Mutating an antibody Fv against a phage protein

The target, a phage protein: MDELVQDFKDMEKIDHTSEDSYIEKLLKRSYEKLQRDYGKFDIDKNLIGRELVLNRARYAYQDLLEYFNENYRVDLIDFGISLVEVEDDEETI

The starting antibody Fv: VH: QITLKESGPTLVKPTQTLTLTCTVSGFSLTGYYVHWIRQPPGKALEWLGVIWKNGKTTYNAAFMSRLTITKDNSKNQVVLTMNNMDPVDTATYYCARSDYEIEAFDYWGQGTLVTVSS VL: DIQMTQSPSSLSASVGDRVTITCKASQDIFKLLAWYQQKPGKAPKLLIYDAKNRFTGVPDRFSGSGYGTDFTFTISSLQPEDIATYFCQQYLSDEYTFGQGTKLEIK

Predicted complex (target, then binder):
């Protein structure tokens, strides 16, 4: 999570720590939402999912969250397909 | 219809252990968080703890030495255990739910008044 | 521990009045604040989350605003059924804390 917070701050060119707790909450909300909608994934191994989490949190931070699904529609579809193509024992978690 | 309902004893003697059960309906305990909150008569609400959807717990530091929250997902039950009860623990006890998006408590049980006295 | 202080502790108003309640946090909680209504003998009900968002089924007369440490809850036109105690709550930290409540009565 600390690495993800730092990646977010680098994206947004934030160089202070006063919002770290808030940013962490936005990232957690985004990760849980994507997992609820598409299925569980490891944020450190799934680079598509990691980028979607960062960008959803960025939209929330900018108060633009209502535009995220439309702007990322193709990326979200591709992400969903990528999780189904993982044909192993992990699908039930 | 989303519901939560607290059940258990309404009178407990000092030093005894309180056990309360929250029975939920209309949602799965694997998808939501369940909290315990209490309200002493005429006083502010106090958050006691949460059981996360994965079964891990977080407790209010003031109570963590006396408090255990467990759940059984298949029975739709969340259980609060609070040791060494004292008259100051007299309060209405609520269970409530939240999730990742609405982290506030969106649905509450009706509450159960627990009186701690001799 | 984040302290939440409400003002006023009680108020009385007439049907149709605009009612304003404030909540102050001891530190920056950004927008992570909720408002609840609790009628006598009943559990709280969620009205507002993330400072300004009305929960499902909440009438338009209830609104919230604020960011940081100072938050406002407003009833635009008070109705008889709005007799209750109103609480704010922060959820920036996992040790959630509540305001002491504002008791609202109708003249």
């Amino acid at each position: 999570m600390d690495e993800l917070v730092q990646d977010f701050k680098d994206m947004e060119k934030i160089d202070h720590t006063s919002e770290d707790s808030y940013i962490e909450k936005l990232l957690k909300r985004s990760y849980e939402k994507l997992q609820r909608d598409y299925g569980k994934f490891d944020i450190d191994k799934n680079l598509i999912g990691r980028e979607l989490v960062l960008n959803r949190a960025r939209y929330a931070y900018q108060d633009l969250l209502e535009y995220f699904n439309e702007n990322y529609r193709v990326d979200l579809i591709d992400f969903g397909i990528s999780l189904v193509e993982v044909e192993d024992d992990e699908e039930t978690i | 219809q989303i519901t939560l309902k607290e059940s258990g004893p309404t009178l407990v003697k000092p030093t005894q252990t309180l056990t309360l059960t929250c029975t939920v309906s209309g949602f799965s305990l694997t998808g939501y968080y369940v909290h315990w909150i209490r309200q002493p008569p005429g006083k502010a609400l106090e958050w006691l703890g949460v059981i996360w959807k994965n079964g891990k717990t977080t407790y209010n530091a003031a109570f963590m030495s006396r408090l255990t929250i467990t759940k059984d997902n298949s029975k739709n039950q969340v259980v609060l255990t609070m040791n060494n009860m004292d008259p100051v623990d007299t309060a209405t006890y609520y269970c409530a739910r939240s999730d990742y998006e609405i982290e506030a408590f969106d649905y509450w049980g009706q509450g159960t008044l627990v009186t701690v006295s001799s | 521990d984040i302290q939440m202080t409400q003002s006023p502790s009680s108020l009385s108003a007439s049907v149709g009045d605009r009612v304003t309640i404030t909540c102050k946090a001891s530190q920056d909680i950004f927008k992570l604040l909720a408002w609840y209504q609790q009628k006598p003998g009943k559990a709280p009900k969620l009205l507002i989350y993330d400072a300004k968002n009305r929960f499902t089924g909440v009438p338009d007369r209830f609104s919230g605003s604020g960011y940081g440490t100072d938050f406002t809850f407003t009833i635009s036109s008070l109705q008889p059924e709005d007799i209750a105690t109103y609480f704010c709550q922060q959820y920036l930290s996992d040790e959630y804390t509540f305001g002491q409540g504002t008791k609202l009565e109708i003249k």

The site is largely helical and rich in charged residues. At the start, the heavy chain meets target Lys25, Arg29, Glu32, Lys33 and Arg36, while the light chain covers target Glu19, Ser21 and Tyr22 and also reaches Lys25 and Arg29. Numbering is sequential along each chain. Every structure and binding outcome here comes from computation rather than measurement.

In which direction does heavy-chain p.Gly31Glu shift affinity for the target? Upward; affinity is predicted to rise, and this becomes the working design, on which the next trial builds. The CDR-H1 glycine hydrogen-bonds to target Arg36 through its backbone, whereas the glutamate only grazes that arginine. A negative charge near a basic patch may help even without close contact.

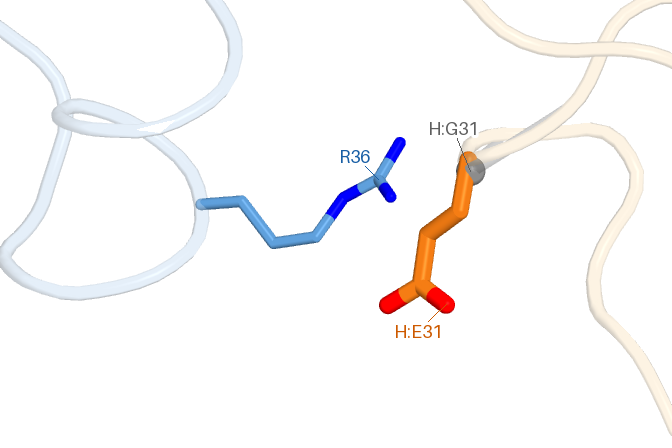
Heavy-chain p.Gly31Glu beside target Arg36, with the old residue in gray, the new in orange and target residues in blue. These views use one predicted model apiece and draw its polar contacts as dashes; some don't hold up in repeat predictions, and the text doesn't count them.

Should heavy-chain p.Glu101Gln be considered a gain-of-binding variant? No, it is predicted to lose a great deal of binding and is dropped. The CDR-H3 glutamate lightly brushes target Arg29, Lys33, Arg36 and Arg56, and with glutamine the antibody cannot be placed reliably. Losing the charge may matter in this particular sequence background, but such faint contacts do not explain the size of the effect.

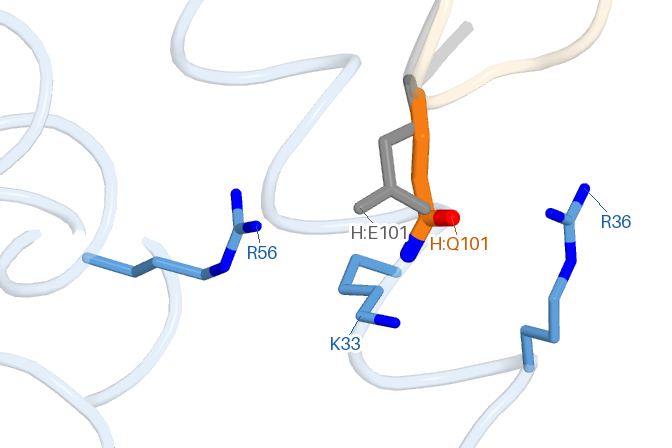
Heavy-chain p.Glu101Gln, overlaid on the earlier pose, with target Lys33, Arg36 and Arg56.

Does light-chain p.Leu92Ile compromise recognition of the target? No, predicted recognition is about the same, and the working design keeps leucine. This CDR-L3 leucine rests against target Ser21, and isoleucine reaches Lys25 as well. The two hydrophobic side chains are alike in size and appear to serve equally well here.

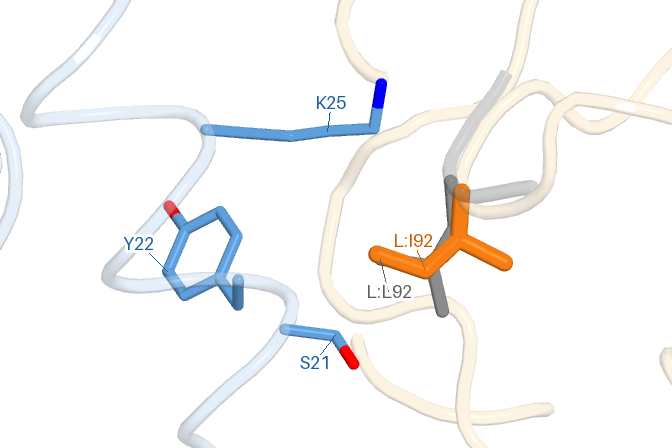
Light-chain p.Leu92Ile with target Ser21, Tyr22 and Lys25.

Does pairing heavy-chain p.Glu103Trp with light-chain p.Phe30Arg lose or gain affinity relative to the working design? Predicted affinity falls sharply, so neither is kept. Heavy-chain Glu103 forms salt bridges with target Lys25 and Arg29, and light-chain Phe30 lies against target Glu19 and Tyr22. The variant has no dependable binding arrangement. Added bulk or a more positive surface could suit this basic site poorly, but the two mutations cannot be judged separately.

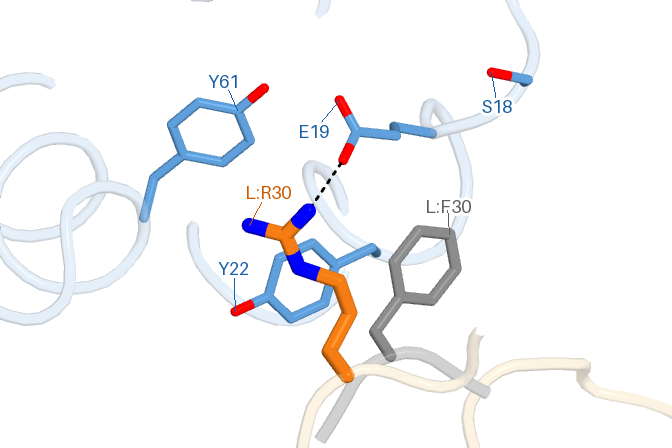
Light-chain p.Phe30Arg with target Ser18, Glu19, Tyr22 and Tyr61.

Is a variant with heavy-chain p.Ser98Gly and light-chain p.Ile29Val going to bind the target worse? No, it is expected to bind better, and both carry forward. Neither position contacts the target consistently, before or after. Elsewhere, heavy-chain Tyr100 moves its packing from target Arg29 to Lys28, heavy-chain Glu103 settles against target Arg29, and light-chain Lys31 comes near that arginine despite their like charges. The smaller residues may act indirectly, by adjusting the loops.

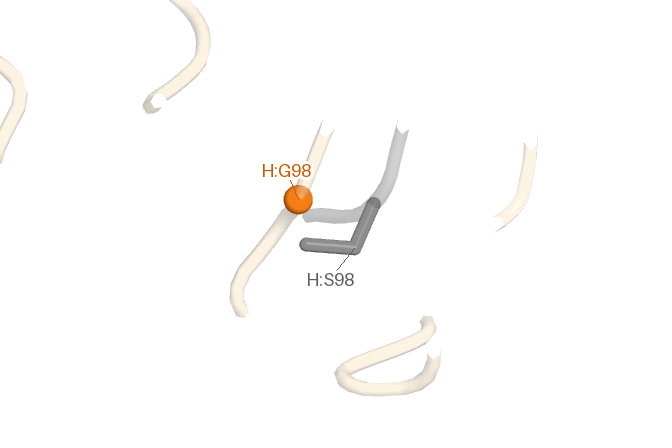
Heavy-chain p.Ser98Gly, with no target residue close enough to be drawn.

How would light-chain p.Lys31Ile change the interaction with the target? It would greatly weaken the modelled interaction, so lysine stays. This CDR-L1 lysine sits near target Arg29, where removing a positive charge might seem helpful. Yet the variant docks differently, with isoleucine just skimming target Ser21. The contacts do not show why, but an apparent repulsion is evidently not always safe to remove.

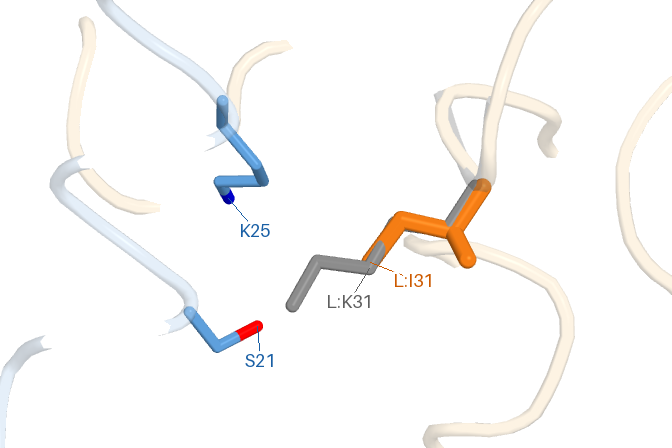
Light-chain p.Lys31Ile with target Ser21 and Lys25, the old binder overlaid on the new pose.

Which way does affinity move when heavy-chain p.Tyr32Arg joins light-chain p.Asp50Glu, p.Leu92Tyr and p.Asp94Lys? Steeply downward in the prediction, and all four are discarded. Beforehand, light-chain Asp50 pairs with target Arg29, and light-chain Leu92 lies against target Ser21 and Tyr22. Heavy-chain Tyr32 and light-chain Asp94 make glancing contact with target Arg36 and Lys25, respectively. No trustworthy pose emerges afterward. Placing positive charges beside those basic residues is one plausible cause.

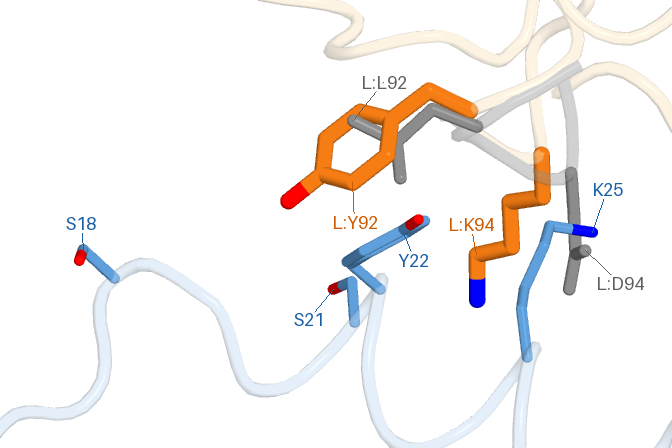
Light-chain p.Leu92Tyr and p.Asp94Lys, overlaid on the earlier pose, with target Ser18, Ser21, Tyr22 and Lys25.

Do heavy-chain p.Gly98Ser and p.Glu103Ser together make a gain-of-binding variant? No, computed binding declines, and the working design stands. The restored Ser98, like glycine, has no lasting target contact. Heavy-chain Ser103 offers a hydrogen bond to target Arg29 in place of glutamate's packing and salt bridges with Lys25 and Arg29. The pose also shifts, costing heavy-chain Lys53 and Glu101 their salt bridges to target Glu32 and Arg36, respectively. The decline may reflect this wider rearrangement.

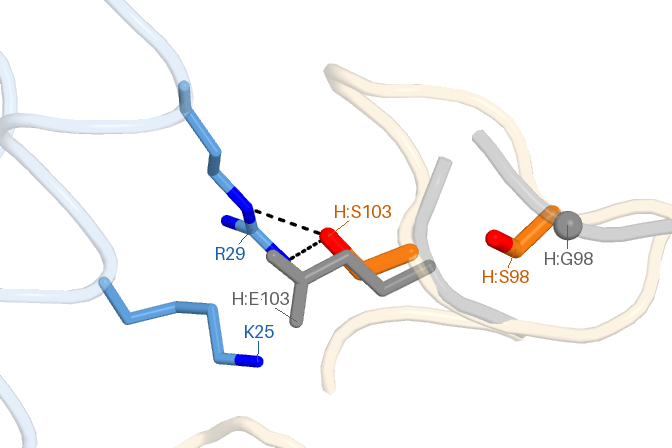
Heavy-chain p.Glu103Ser and p.Gly98Ser with target Lys25 and Arg29.

Is recognition compromised by heavy-chain p.Glu103Gln with light-chain p.Leu92Trp? Yes, predicted recognition suffers, and both are set aside. The tryptophan keeps leucine's contacts with target Ser21 and Tyr22, adding packing and a backbone hydrogen bond to Lys25. The glutamine gives up the salt bridges to target Lys25 and Arg29, and heavy-chain Glu101 trades its bridges to target Lys33 and Arg36 for one to Arg56. The new contacts apparently fail to offset the reshuffling along CDR-H3.

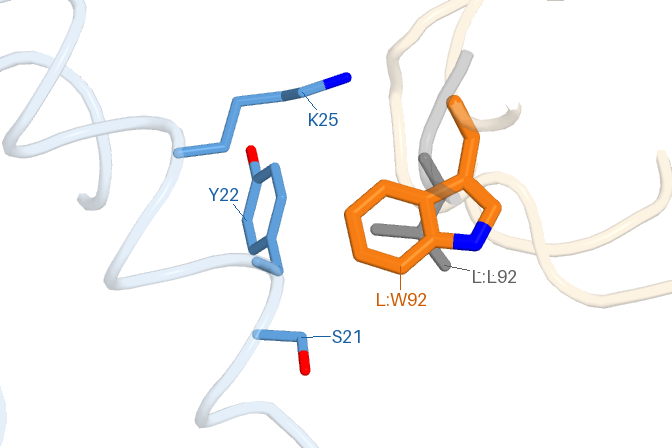
Light-chain p.Leu92Trp with target Ser21, Tyr22 and Lys25.

Is affinity lost or gained with heavy-chain p.Asn54Asp and p.Glu103Gly? A gain is predicted, and both enter the working design. Heavy-chain position 54, in CDR-H2, stays clear of the target either way. The glycine forfeits the salt bridges to target Lys25 and Arg29 and hardly reaches the latter, while heavy-chain Tyr100 regains packing against that arginine. Those bridges are therefore dispensable here. Glycine may let the loop settle while the aspartate preserves net charge, though neither effect is isolated.

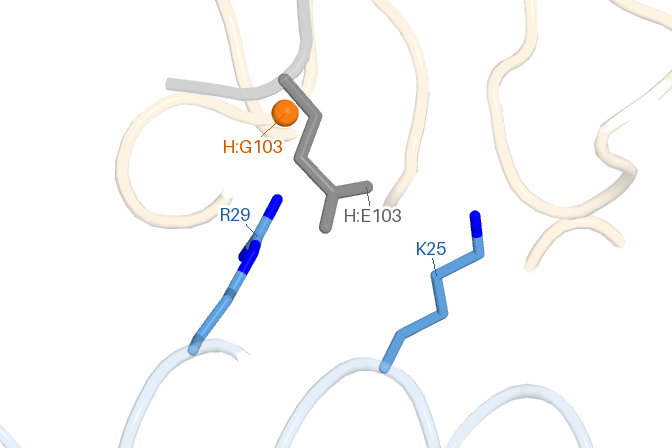
Heavy-chain p.Glu103Gly with target Lys25 and Arg29.

Will the antibody bind worse with heavy-chain p.Glu101Gln and p.Ala104Gly? Yes, far worse by prediction, and the pair is rejected. In the working design, heavy-chain Glu101 leans on target Lys33, and heavy-chain Ala104 has no regular partner on the target. The variant finds no convincing pose. Lost charge or extra flexibility may unsettle this version of CDR-H3, but the contacts leave the cause open.

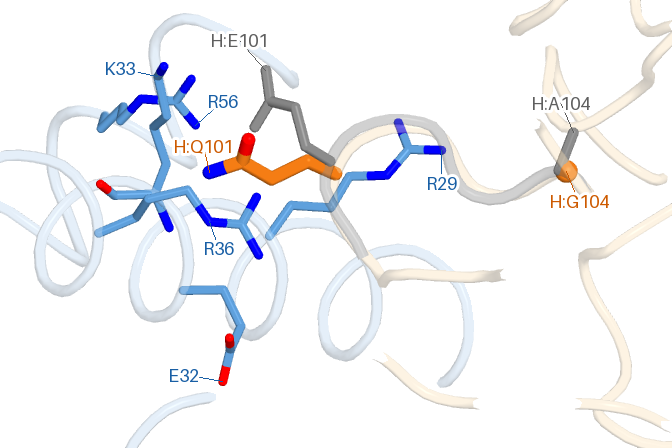
Heavy-chain p.Glu101Gln and p.Ala104Gly, overlaid on the earlier pose, with target Arg29, Glu32, Lys33, Arg36 and Arg56.

What would heavy-chain p.Tyr100Arg with light-chain p.Leu92Ile do to the interaction? They are predicted to weaken it severely, and neither is retained. The tyrosine lies across target Lys28, Arg29 and Glu32, with a backbone hydrogen bond to Arg29. The variant sits in another orientation, its arginine hydrogen-bonding to target Tyr22 and the backbone of Ala60 and Tyr61, while light-chain position 92 moves from target Ser21 and Tyr22 to Glu32. Since the isoleucine alone is neutral in an earlier trial, replacing an aromatic ring with a positive charge is the likelier cause.

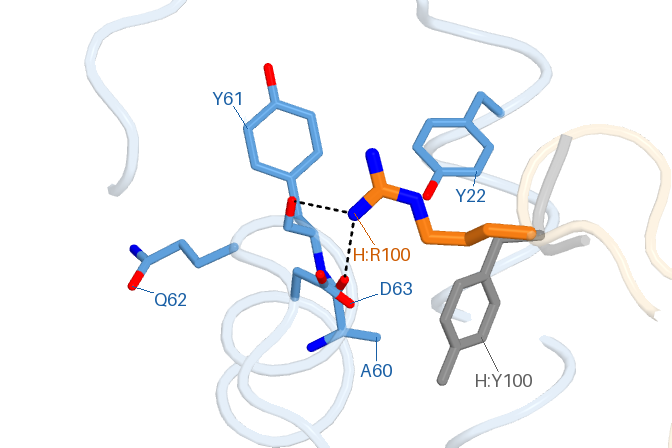
Heavy-chain p.Tyr100Arg with target Tyr22, Ala60, Tyr61, Gln62 and Asp63, the old binder overlaid on the new pose.

In which direction do heavy-chain p.Thr30Ile, p.Lys53Pro and p.Glu101Gln, plus light-chain p.Lys52Arg, shift affinity? Upward; computed affinity rises, and all four carry forward. The glutamine keeps the packing against target Lys33 and adds a hydrogen bond to the backbone of Arg29, which an amide can donate and a carboxylate cannot. The proline loses lysine's salt bridge to target Glu32, the light-chain arginine preserves one to target Asp63, and heavy-chain position 30 remains out of steady contact. Heavy-chain Glu31 gains a salt bridge to target Arg36, while heavy-chain Tyr100 stops packing against target Arg29. Given its earlier losses, the glutamine seems to depend on the surrounding sequence, and no single mutation can take the credit.

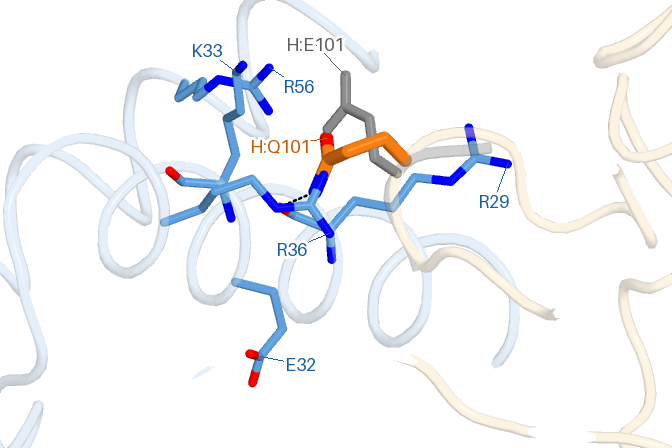
Heavy-chain p.Glu101Gln with target Arg29, Glu32, Lys33, Arg36 and Arg56.

Does heavy-chain p.Ile102Thr with light-chain p.Asp50Arg count as a gain of binding? No, a large loss is predicted, and the working design is unchanged. Both original residues hold target Arg29, the isoleucine by a backbone hydrogen bond and the aspartate by a salt bridge. In the shifted pose, the threonine disengages and the new arginine pairs with target Asp63, while heavy-chain Glu31 and Asp99 lose their bridges to target Arg36. Reversing the charge opposite Arg29 plausibly displaces the antibody, though the threonine may contribute.

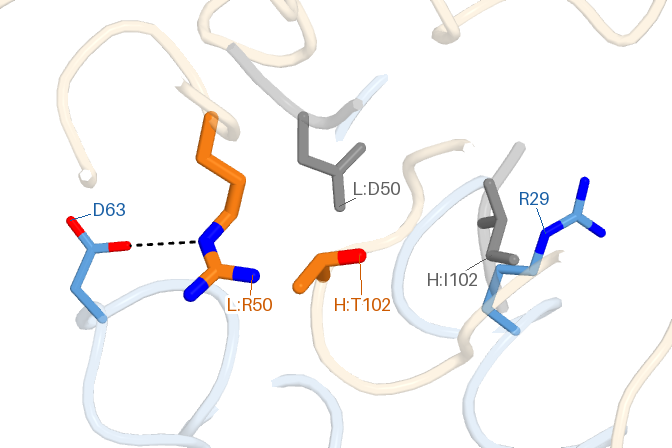
Light-chain p.Asp50Arg and heavy-chain p.Ile102Thr with target Arg29 and Asp63.

Do heavy-chain p.Asp99Pro and p.Tyr100Gln compromise recognition? Yes, modelled recognition is badly impaired, and neither is adopted. The proline removes a salt bridge to target Arg36. The glutamine retains tyrosine's backbone hydrogen bond to target Arg29 and contact with Glu32, but no longer rests on Lys28. Heavy-chain Glu31 also loses its bridge, and heavy-chain Gln101 leaves target Arg29 and Lys33 for Arg36. Lost charge, lost aromatic surface and a constrained backbone could all play a part.

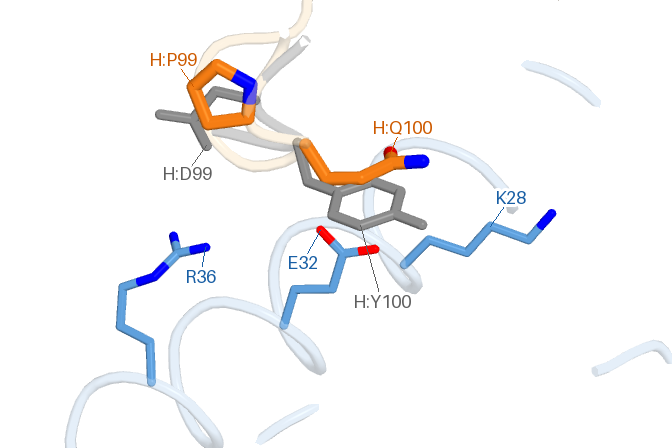
Heavy-chain p.Tyr100Gln and p.Asp99Pro with target Lys28, Glu32 and Arg36.

The best design overall comes from the thirteenth trial. It carries heavy-chain p.Thr30Ile, p.Gly31Glu, p.Lys53Pro, p.Asn54Asp, p.Ser98Gly, p.Glu101Gln and p.Glu103Gly, with light-chain p.Ile29Val and p.Lys52Arg. It is predicted to bind far better than the starting antibody, with moderate confidence in the modelled interface.

Its sequence: VH: QITLKESGPTLVKPTQTLTLTCTVSGFSLIEYYVHWIRQPPGKALEWLGVIWPDGKTTYNAAFMSRLTITKDNSKNQVVLTMNNMDPVDTATYYCARGDYQIGAFDYWGQGTLVTVSS VL: DIQMTQSPSSLSASVGDRVTITCKASQDVFKLLAWYQQKPGKAPKLLIYDARNRFTGVPDRFSGSGYGTDFTFTISSLQPEDIATYFCQQYLSDEYTFGQGTKLEIK

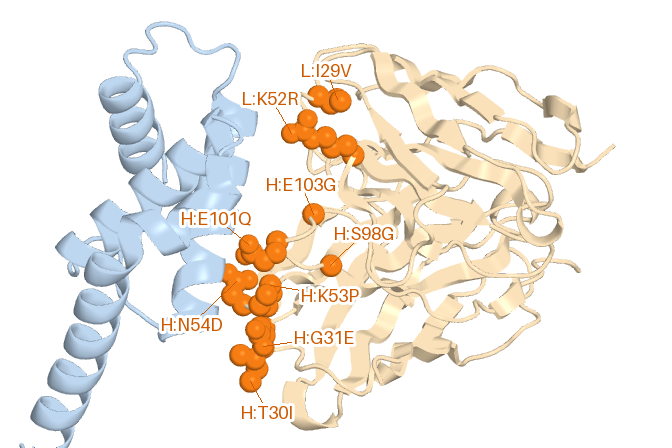
The whole final complex, with the target in pale blue, the binder in pale orange and side chains that differ from the start as orange spheres.

The predictions favor acidic side chains facing this target's basic residues: heavy-chain Glu31 and Asp99 at target Arg36, light-chain Asp50 at target Arg29, and light-chain Asp94 at target Lys25. Target Asp63 takes a basic partner at light-chain position 52. At the center, they favor aromatic heavy-chain Tyr100 against target Lys28 and Glu32, with heavy-chain residues 100 to 102 holding target Arg29 through hydrogen bonds involving backbone. Hydrophobic light-chain Phe30, Leu32 and Leu92 surround target Tyr22. Glycines at heavy-chain 98 and 103 and glutamine at heavy-chain 101 are supported only in combination with other mutations. The predictions disfavor variants that put new positive charges opposite the basic patch, replace heavy-chain Tyr100 with a polar or charged residue, or exchange light-chain Lys31 for isoleucine.